The target is a bacterial YbaB/EbfC family DNA-binding protein.

Target sequence: MELRKEAKNIQAKLKKIHIEASDDNNNVKITMDAEQKVLKVEILQEVAKEQMESALVDAMNKAIKKSQEIAAENMKGILGDLSAGM

Starting nanobody, numbered sequentially along its chain: QVQLVESGGGSVQPGESLRLSCQASGRIFSFLSMAWYRQAPGKQRELVARIYTDGTKIYGDSAWGRFTISRDNTRNTVYLQMTSLNVEDTAVYYCNGAFSTSGSSLGGIQYWGRGTQVTVSS

The two are predicted to dock like this:
């Protein structure tokens, strides 16, 4: 029962955490929550199609990687709590 | 060694804005992820926002939509622009610096400022 409650709490927390990531050249900005729902894509500069495609890949991968790190961090908290409760 | 000094706190009325600054000593600022945490009386310290060395930002629920984190590596300074403040934003705000890409829970070296008080009251 306690593990199910903690899992729901983490899901709710991840939905409330917001991530903003941009490519290295600041051509595009991606906003998503920590459950990887994309909320906004902002074109910051007009560049050639191929440059924009690369910028999107870069920004999206940065945002996705950060969401995975945040999720893993919150799971470490659960595992630590379970260990301490034993 | 890094020392973090917060400034810009104060008393304001609901709906007003404040800009917090945190200046870091030393030459390693550009290698740190920087964050703002806050702690209200009787509550646990919570993440407000973090900005990583690649410019990626995360915002906690209390900050999203109202607060903006930014950094200036040439001035060794991180900022928190707070708008639409309400009484629930009253807290001591702490600057944090860390080498870890995910912040404090990975066990990396962390630096903390002494905090700056923000009070929102009518």
């Amino acid at each position: 029962m306690e593990l199910r409650k903690e899992a729901k709490n983490i899901q709710a927390k991840l939905k409330k955490i917001h991530i903003e990531a941009s490519d290295d050249n600041n051509n595009v900005k991606i906003t998503m929550d920590a459950e990887q729902k994309v909320l906004k894509v902002e074109i910051l500069q007009e560049v050639a199609k191929e440059q924009m495609e690369s910028a999107l890949v870069d920004a999206m991968n940065k945002a996705i990687k950060k969401s995975q790190e945040i999720a893993a961090e919150n799971m470490k908290g659960i595992l630590g709590d379970l260990s301490a409760g034993m | 060694q890094v020392q973090l000094v917060e400034s810009g706190g104060g008393s304001v009325q609901p709906g007003e804005s404040l800009r917090l600054s945190c200046q870091a000593s030393g030459r390693i600022f550009s290698f740190l992820s920087m964050a703002w945490y806050r702690q209200a009386p009787g509550k646990q310290r919570e993440l407000v926002a973090r900005i990583y060395t690649d410019g990626t930002k995360i915002y906690g629920d209390s900050a999203w939509g109202r607060f903006t984190i930014s950094r200036d590596n040439t001035r060794n300074t991180v900022y928190l622009q707070m708008t639409s403040l309400n009484v629930e934003d009253t807290a001591v705000y702490y600057c944090n610096g860390a080498f870890s890409t995910s912040g404090s829970s990975l066990g990396g070296i962390q630096y903390w400022g002494r905090g700056t008080q923000v009070t929102v009251s009518s």

All structures here are computed rather than measured, so every effect on binding is a prediction too.

## I58N

What happens when I58N puts an amide in place of the binder's Ile58, a CDR2 residue that rests against target Ile19 and Ile70?

Predicted affinity falls sharply, and the mutant cannot be placed on the target with confidence. Asparagine is close to isoleucine in size but polar, so it probably pays to shed water beside two hydrocarbon side chains that offer no hydrogen bonds in return.

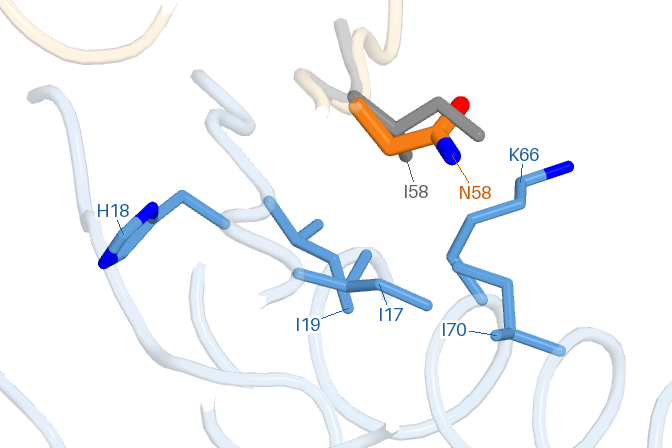
I58N beside target Ile19 and Ile70, with the old side chain in gray, the new one in orange and target residues in blue. Each close-up shows one of several predicted models, with close polar atoms joined by dashes; a bond that most other predictions lack is treated as absent in the text.

## T56K, Y59F and T101W

How does the starting design respond to T56K, Y59F and T101W together? In CDR2, Thr56 touches target Ala21 and Lys66, while Tyr59 pairs its backbone with target His18 and leans on Glu20. Thr101, in CDR3, has no steady partner.

This mutant is predicted to bind far worse, and no reliable pose emerges. A new lysine could be repelled by target Lys66, or the tryptophan could crowd the interface, but the three effects cannot be separated.

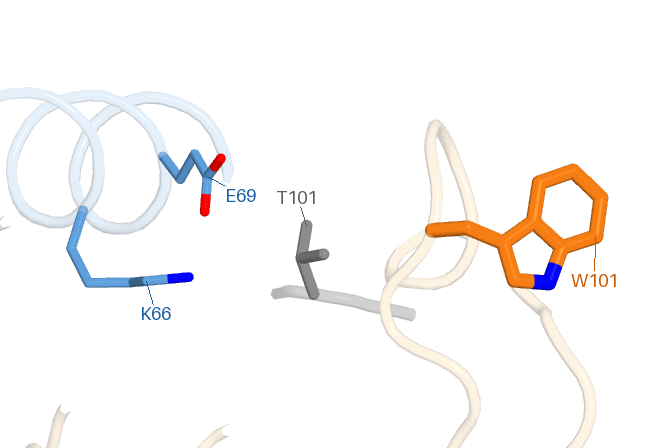
T101W near target Lys66 and Glu69, with the mutant laid onto the earlier design's pose.

## T56I, S100G and T101S

What if binder Thr56, against target Ala21 and Lys66, turns hydrophobic through T56I, while S100G and T101S trim two CDR3 residues that lack steady contacts?

Predicted affinity stays about level, so the starting design is kept. Binder Ile56 lies against target Lys62 and Lys66, and Ser101 makes a backbone hydrogen bond to that same Lys66. Framework Asp61 adds hydrogen bonds to the target's Lys16 backbone and His18. The lysines' hydrocarbon stems may accommodate isoleucine, but the added contacts bring no net gain.

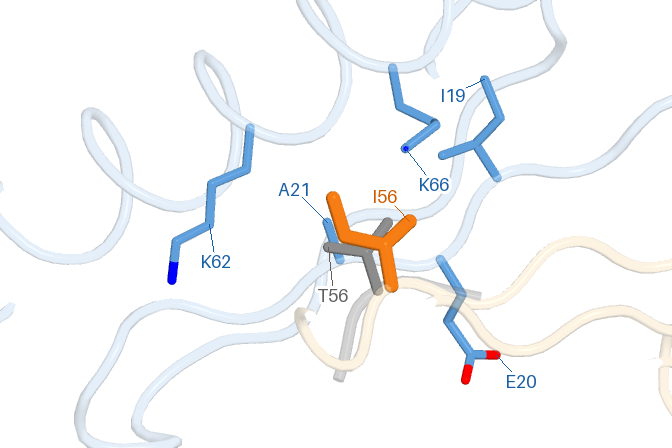
T56I among target Ala21, Lys62 and Lys66.

## D54W, K57N and S105H

What comes of combining D54W, K57N and S105H? In CDR2, Asp54 grazes target Lys62 and Lys57 shares a backbone hydrogen bond with target Glu20. In CDR3, Ser105 hydrogen-bonds to target Glu73.

The result is a steep fall in predicted affinity, with no trustworthy pose to inspect. Asparagine could in principle keep the backbone bond, so swapping a small acid for bulky tryptophan near a target lysine is a plausible cause, though not an isolated one.

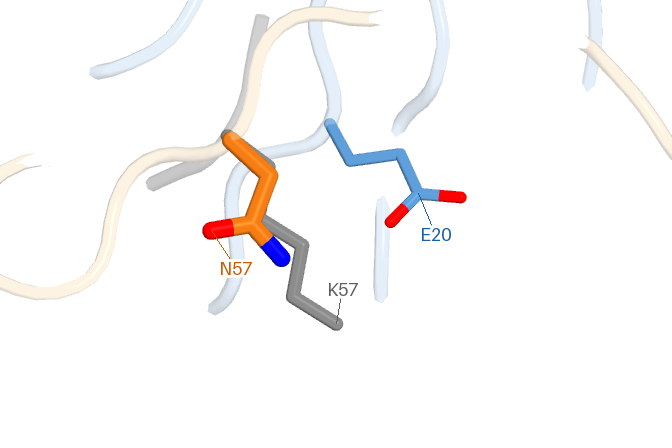
K57N next to target Glu20.

## Y52K

Binder Tyr52, in CDR2, lies against target Lys66, so what does Y52K do?

The mutant is predicted to bind much worse, and its position on the target becomes uncertain. An aromatic ring offers a lysine a broad, electron-rich face to lie on. The mutation probably removes that support and sets two positive charges side by side.

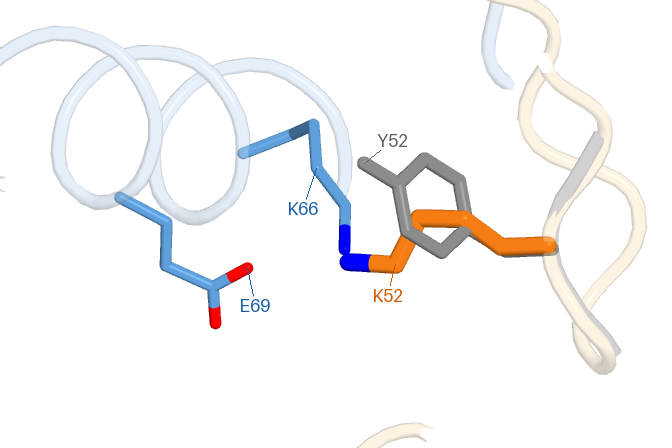
Y52K near target Lys66 and Glu69, with the mutant superimposed on the earlier design's pose.

## I58V

How does I58V fare, taking a single carbon from the binder side chain that meets target Ile19 and Ile70?

Predicted affinity rises, and this becomes the best design so far. Val58 keeps the contact with target Ile70 and gives up the one with Ile19. Valine is still hydrophobic and branched close to the backbone, and its smaller size may let CDR2 settle more comfortably.

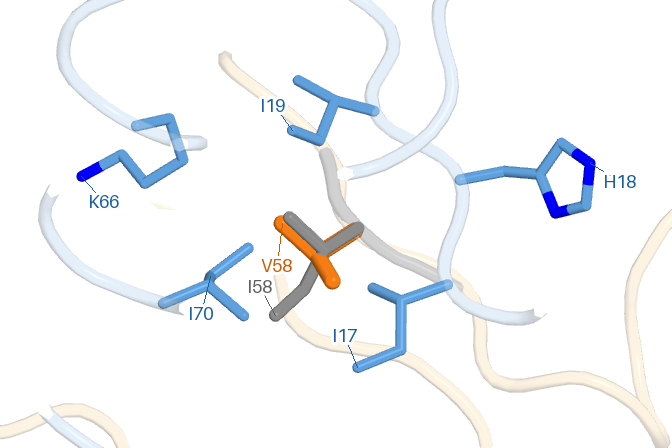
I58V with target Ile19, Lys66 and Ile70.

## K57M

With Val58 carried forward, does K57M matter to a binder residue that holds target Glu20 through a backbone hydrogen bond?

The mutant is predicted to bind about as well as the best design so far, and Lys57 stays. Met57 preserves the backbone bond and also rests against target Glu20. The main chain seems to matter more here than the positive charge.

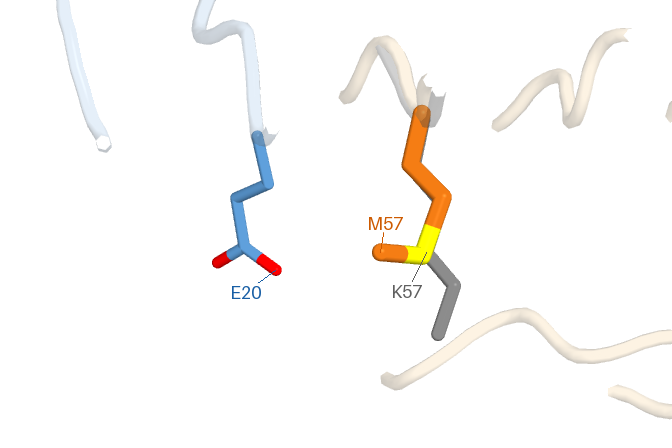
K57M alongside target Glu20.

## T101S

What does T101S do alone, given that binder Thr101 has no lasting contact with the target?

Predicted affinity is essentially unchanged, and the mutation is left behind. Ser101 gains a backbone hydrogen bond to target Lys66, while binder Leu106 loses its contact with target Glu73. These changes may cancel, or neither may count for much.

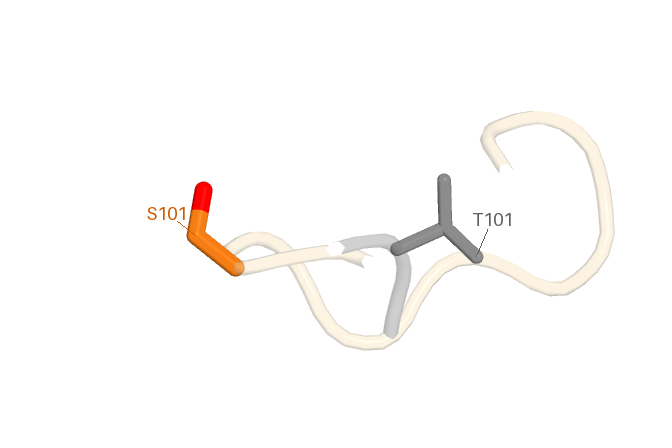
T101S with the old binder laid onto the new pose and no target residue close enough to draw.

## F31L, V58I and S105P

How do F31L, V58I and S105P act together? The binder's Phe31, in CDR1, has no steady contact, its Val58 sits against target Ile70, and its Ser105 now only brushes target Glu73.

They are predicted to make the nanobody bind worse, and none is kept. Neither Leu31 nor Pro105 engages the target steadily, and Ile58 again touches target Ile19 and Ile70. Undoing the earlier valine gain could account for the loss, although proline may also constrain CDR3.

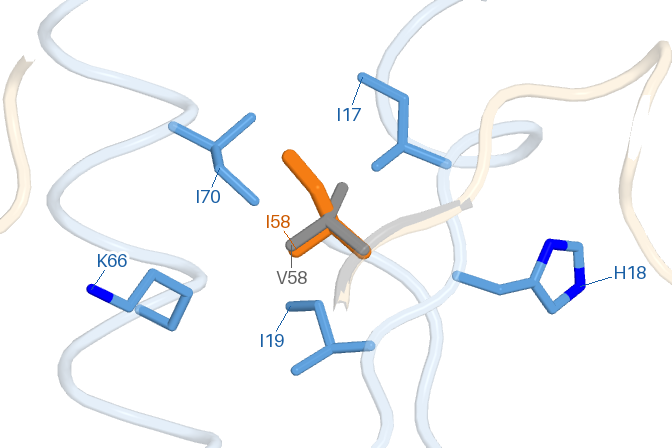
V58I facing target Ile19 and Ile70.

## D54I

Binder Asp54 makes only glancing contact with target Lys62, so what follows from D54I?

Predicted affinity falls a long way. Ile54 packs against target Lys62, and binder Leu106 parts from target Glu73. Those contacts do not explain so large a drop, since T101S lost the same Leu106 contact at no evident cost. Aspartate may instead supply a useful negative charge near the target's lysines, or help shape the CDR2 turn.

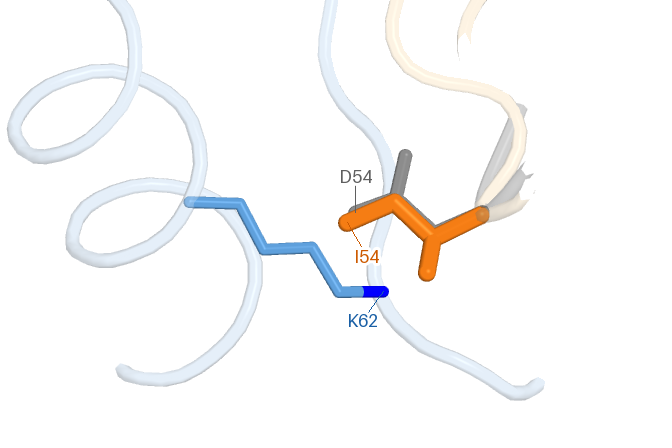
D54I beside target Lys62.

## S102A

Does S102A make a difference by removing a hydroxyl from a CDR3 residue with no regular target partner?

Predicted affinity holds about steady, and Ser102 is retained. Ala102 just reaches target Glu69, which suggests a peripheral position where either small side chain will do.

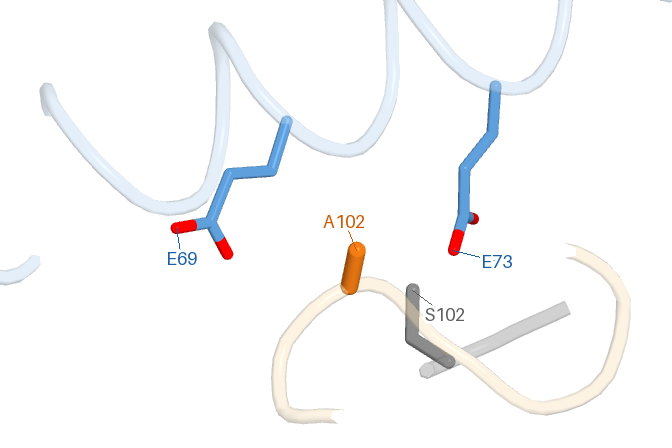
S102A near target Glu69 and Glu73, with the old binder laid onto the new pose.

## G55N, T56V and L106G

What is the effect of G55N, T56V and L106G? In CDR2, Gly55 skims target Glu20 and Thr56 rests on target Lys66. In CDR3, Leu106 lies against target Glu73 and Lys76.

This mutant is predicted to bind better, so all three mutations join Val58 in the best design so far. Asn55 still only skims target Glu20, Val56 stays on target Lys66, and Gly106 has no steady contact. Binder Val58 now meets target Lys66 as well as Ile70. Valine at 56 may suit the lysine's hydrocarbon stem, but no single mutation can be credited. The Leu106 contacts appear dispensable.

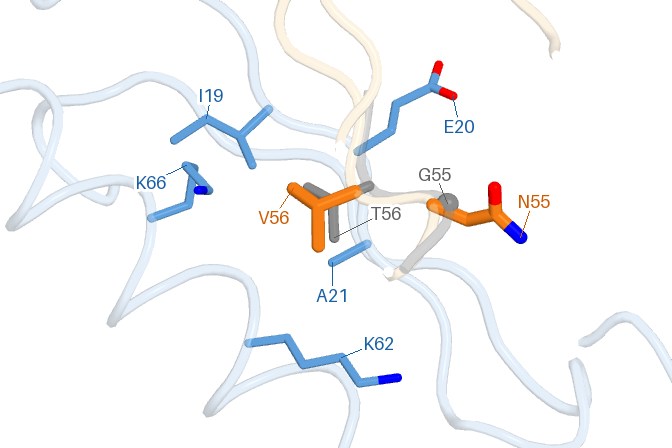
T56V and G55N with target Glu20, Ala21, Lys62 and Lys66.

## N55G, V58I and T101S

Where do N55G, V58I and T101S take this updated design? Its Asn55 lightly touches target Glu20, its Val58 presses on target Lys66 and Ile70, and its Thr101 has no stable contact.

Predicted affinity falls. Gly55 has no steady partner, Ile58 meets target Ile17, Ile19 and Ile70, and Ser101 grazes target Lys66 and Glu69. In the framework, Asp61 gains a backbone bond with target Lys16, but Trp64 loses its hydrogen bond to target His18. Extra bulk at 58 is a reasonable suspect, given the earlier preference for valine.

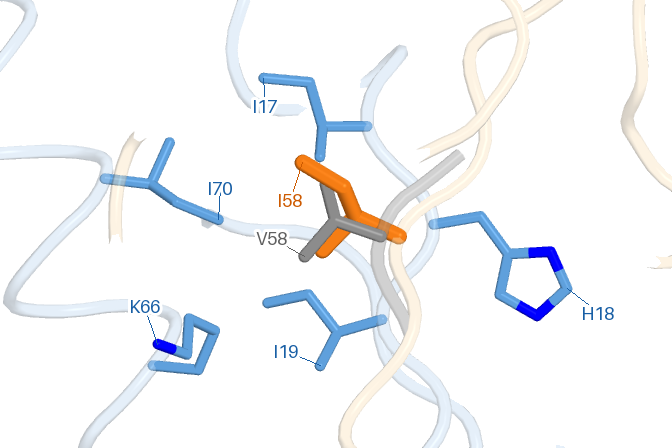
V58I among target Ile17, Ile19, Lys66 and Ile70.

## V58L

What about V58L, which puts a longer, differently branched side chain where binder Val58 meets target Lys66 and Ile70?

The leucine mutant is predicted to bind worse. Leu58 touches target Ile17, Ile19 and Ile70 but not Lys66, and the hydrogen bond from binder Trp64 to target His18 disappears. Leucine suits the patch chemically, but its shape may nudge the neighboring interface out of position.

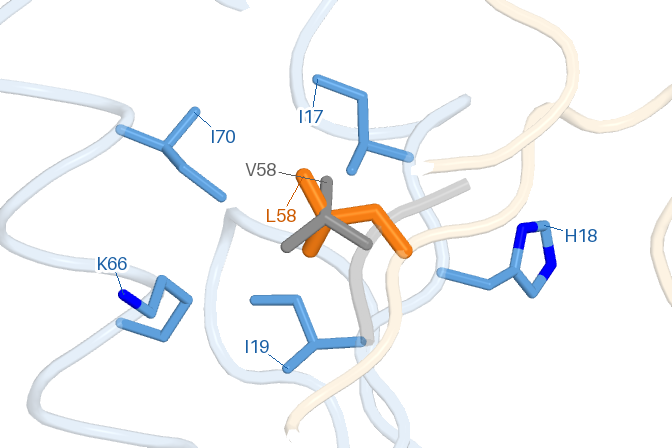
V58L against target Ile17, Ile19 and Ile70.

## V58I

How does V58I behave by itself, again replacing the binder valine that contacts target Lys66 and Ile70?

Predicted affinity falls, and Val58 remains. Like leucine, Ile58 trades target Lys66 for Ile17 and Ile19 while keeping Ile70. The binder's Trp64 hydrogen bond survives this time, so the fit at 58 seems enough to cause a loss. Touching more hydrophobic residues need not mean fitting them better.

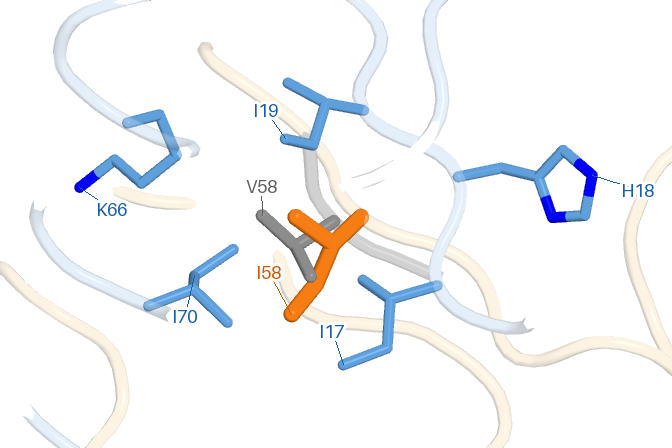
V58I with target Ile17, His18, Ile19, Lys66 and Ile70.

## K57P, Y59R and S104D

What happens under K57P, Y59R and S104D? Binder Lys57 and Tyr59 pair their backbones with target Glu20 and His18 respectively, and the tyrosine also lies against Glu20. Binder Ser104 has no consistent contact.

The mutant is predicted to bind far worse and yields no dependable pose. Proline lacks a backbone amide hydrogen and fits poorly into paired strands, so it probably disrupts the pairing. Losing the tyrosine ring or adding a CDR3 charge may also contribute.

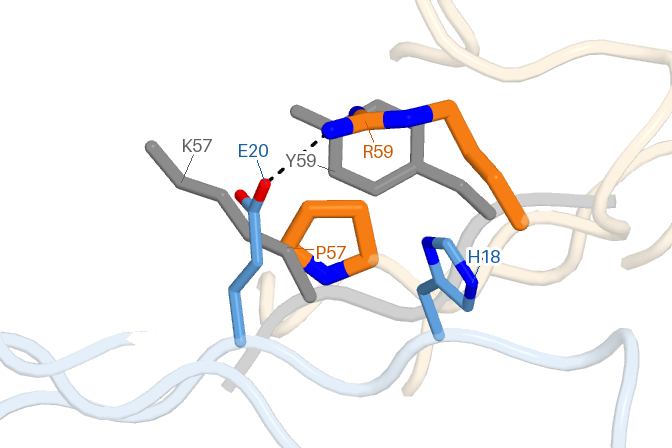
Y59R and K57P opposite target His18 and Glu20.

## K57R, V58T and G103R

How does the binder take K57R, V58T and G103R? Beforehand, its Lys57 bonds to the backbone of target Glu20, its Val58 contacts target Lys66 and Ile70, and its Gly103 brushes target Glu69.

Predicted affinity falls below that of the best design so far. Arg57 keeps the backbone bond, Thr58 switches to target Ile17 and Ile19, and Arg103 lies against target Glu73. Binder Asp61 gains a backbone bond with target Lys16, while binder Trp64 loses its bond to target His18. Threonine resembles valine in shape, so its hydroxyl may be unwelcome among isoleucines, though the arginines could share the blame.

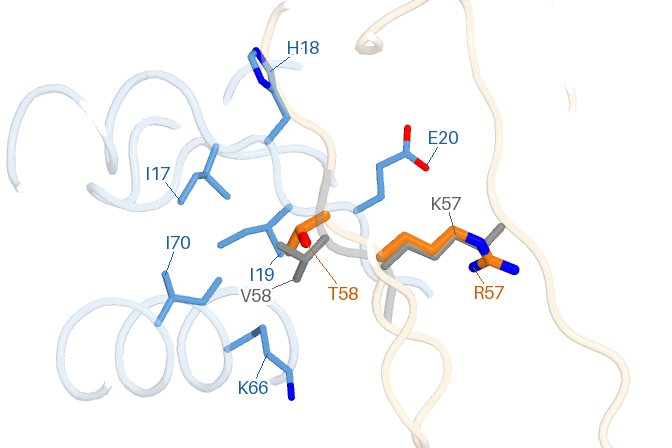
V58T and K57R near target Ile17, Ile19, Glu20 and Ile70.

## V58A, G103L and S104K

What if V58A shrinks the binder's contact point with target Lys66 and Ile70, while G103L and S104K add bulk to CDR3? There, Gly103 just reaches target Glu69 and Ser104 has no steady partner.

This mutant is predicted to bind worse, and its pose shifts. Ala58 only grazes target Ile17, His18, Ile19 and Ile70, Leu103 rests on target Glu73, and Lys104 stays unengaged. The binder's Asp54 gains a salt bridge with target Lys66, its Val56 reaches target Ala21, and its Asp61 pairs backbones with target Lys16, but its Trp64 loses the bond to target His18. Alanine may be too small to seat CDR2, although the CDR3 mutations could also move it.

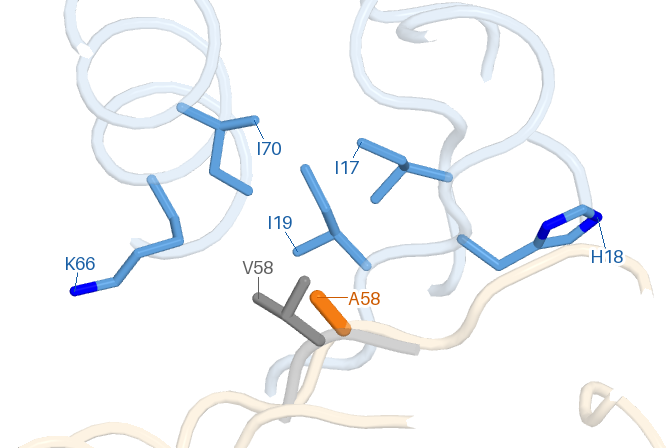
V58A amid target Ile17, His18, Ile19 and Ile70.

## The resulting design

The best design overall carries G55N, T56V, I58V and L106G. It is predicted to bind better than the starting nanobody, with moderate confidence in the modeled interface.

Its sequence: QVQLVESGGGSVQPGESLRLSCQASGRIFSFLSMAWYRQAPGKQRELVARIYTDNVKVYGDSAWGRFTISRDNTRNTVYLQMTSLNVEDTAVYYCNGAFSTSGSSGGGIQYWGRGTQVTVSS

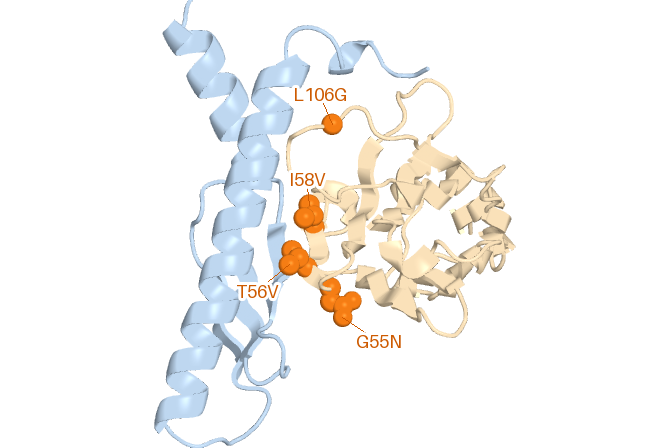
The whole final complex, with the target in pale blue, the binder in pale orange and side chains that differ from the start as orange spheres.

So what does this target want from a binder?

The predictions favor a CDR2 strand whose positions 57 and 59 pair backbones with target Glu20 and His18. Lysine or methionine serves at 57, and tyrosine is retained at 59. Between them, position 58 does best with a compact hydrophobic valine against target Lys66 and Ile70. Isoleucine and leucine lower predicted affinity, asparagine lowers it greatly, and threonine and alanine appear only in combinations that fare worse.

Around that strand, the favored binder has aromatic Tyr52 and a small, uncharged residue at 56 against target Lys66, with acidic Asp54 near target Lys62. Framework Asp61 rests on target Lys16, and framework Trp64 lies against target His18 and Thr31, hydrogen-bonding to the histidine. Added CDR3 contacts bring no clear predicted benefit. The predictions argue against lysine at 52, a hydrophobic replacement for Asp54 and a polar or larger residue at 58, and, less certainly, against lysine at 56 or proline in the paired strand.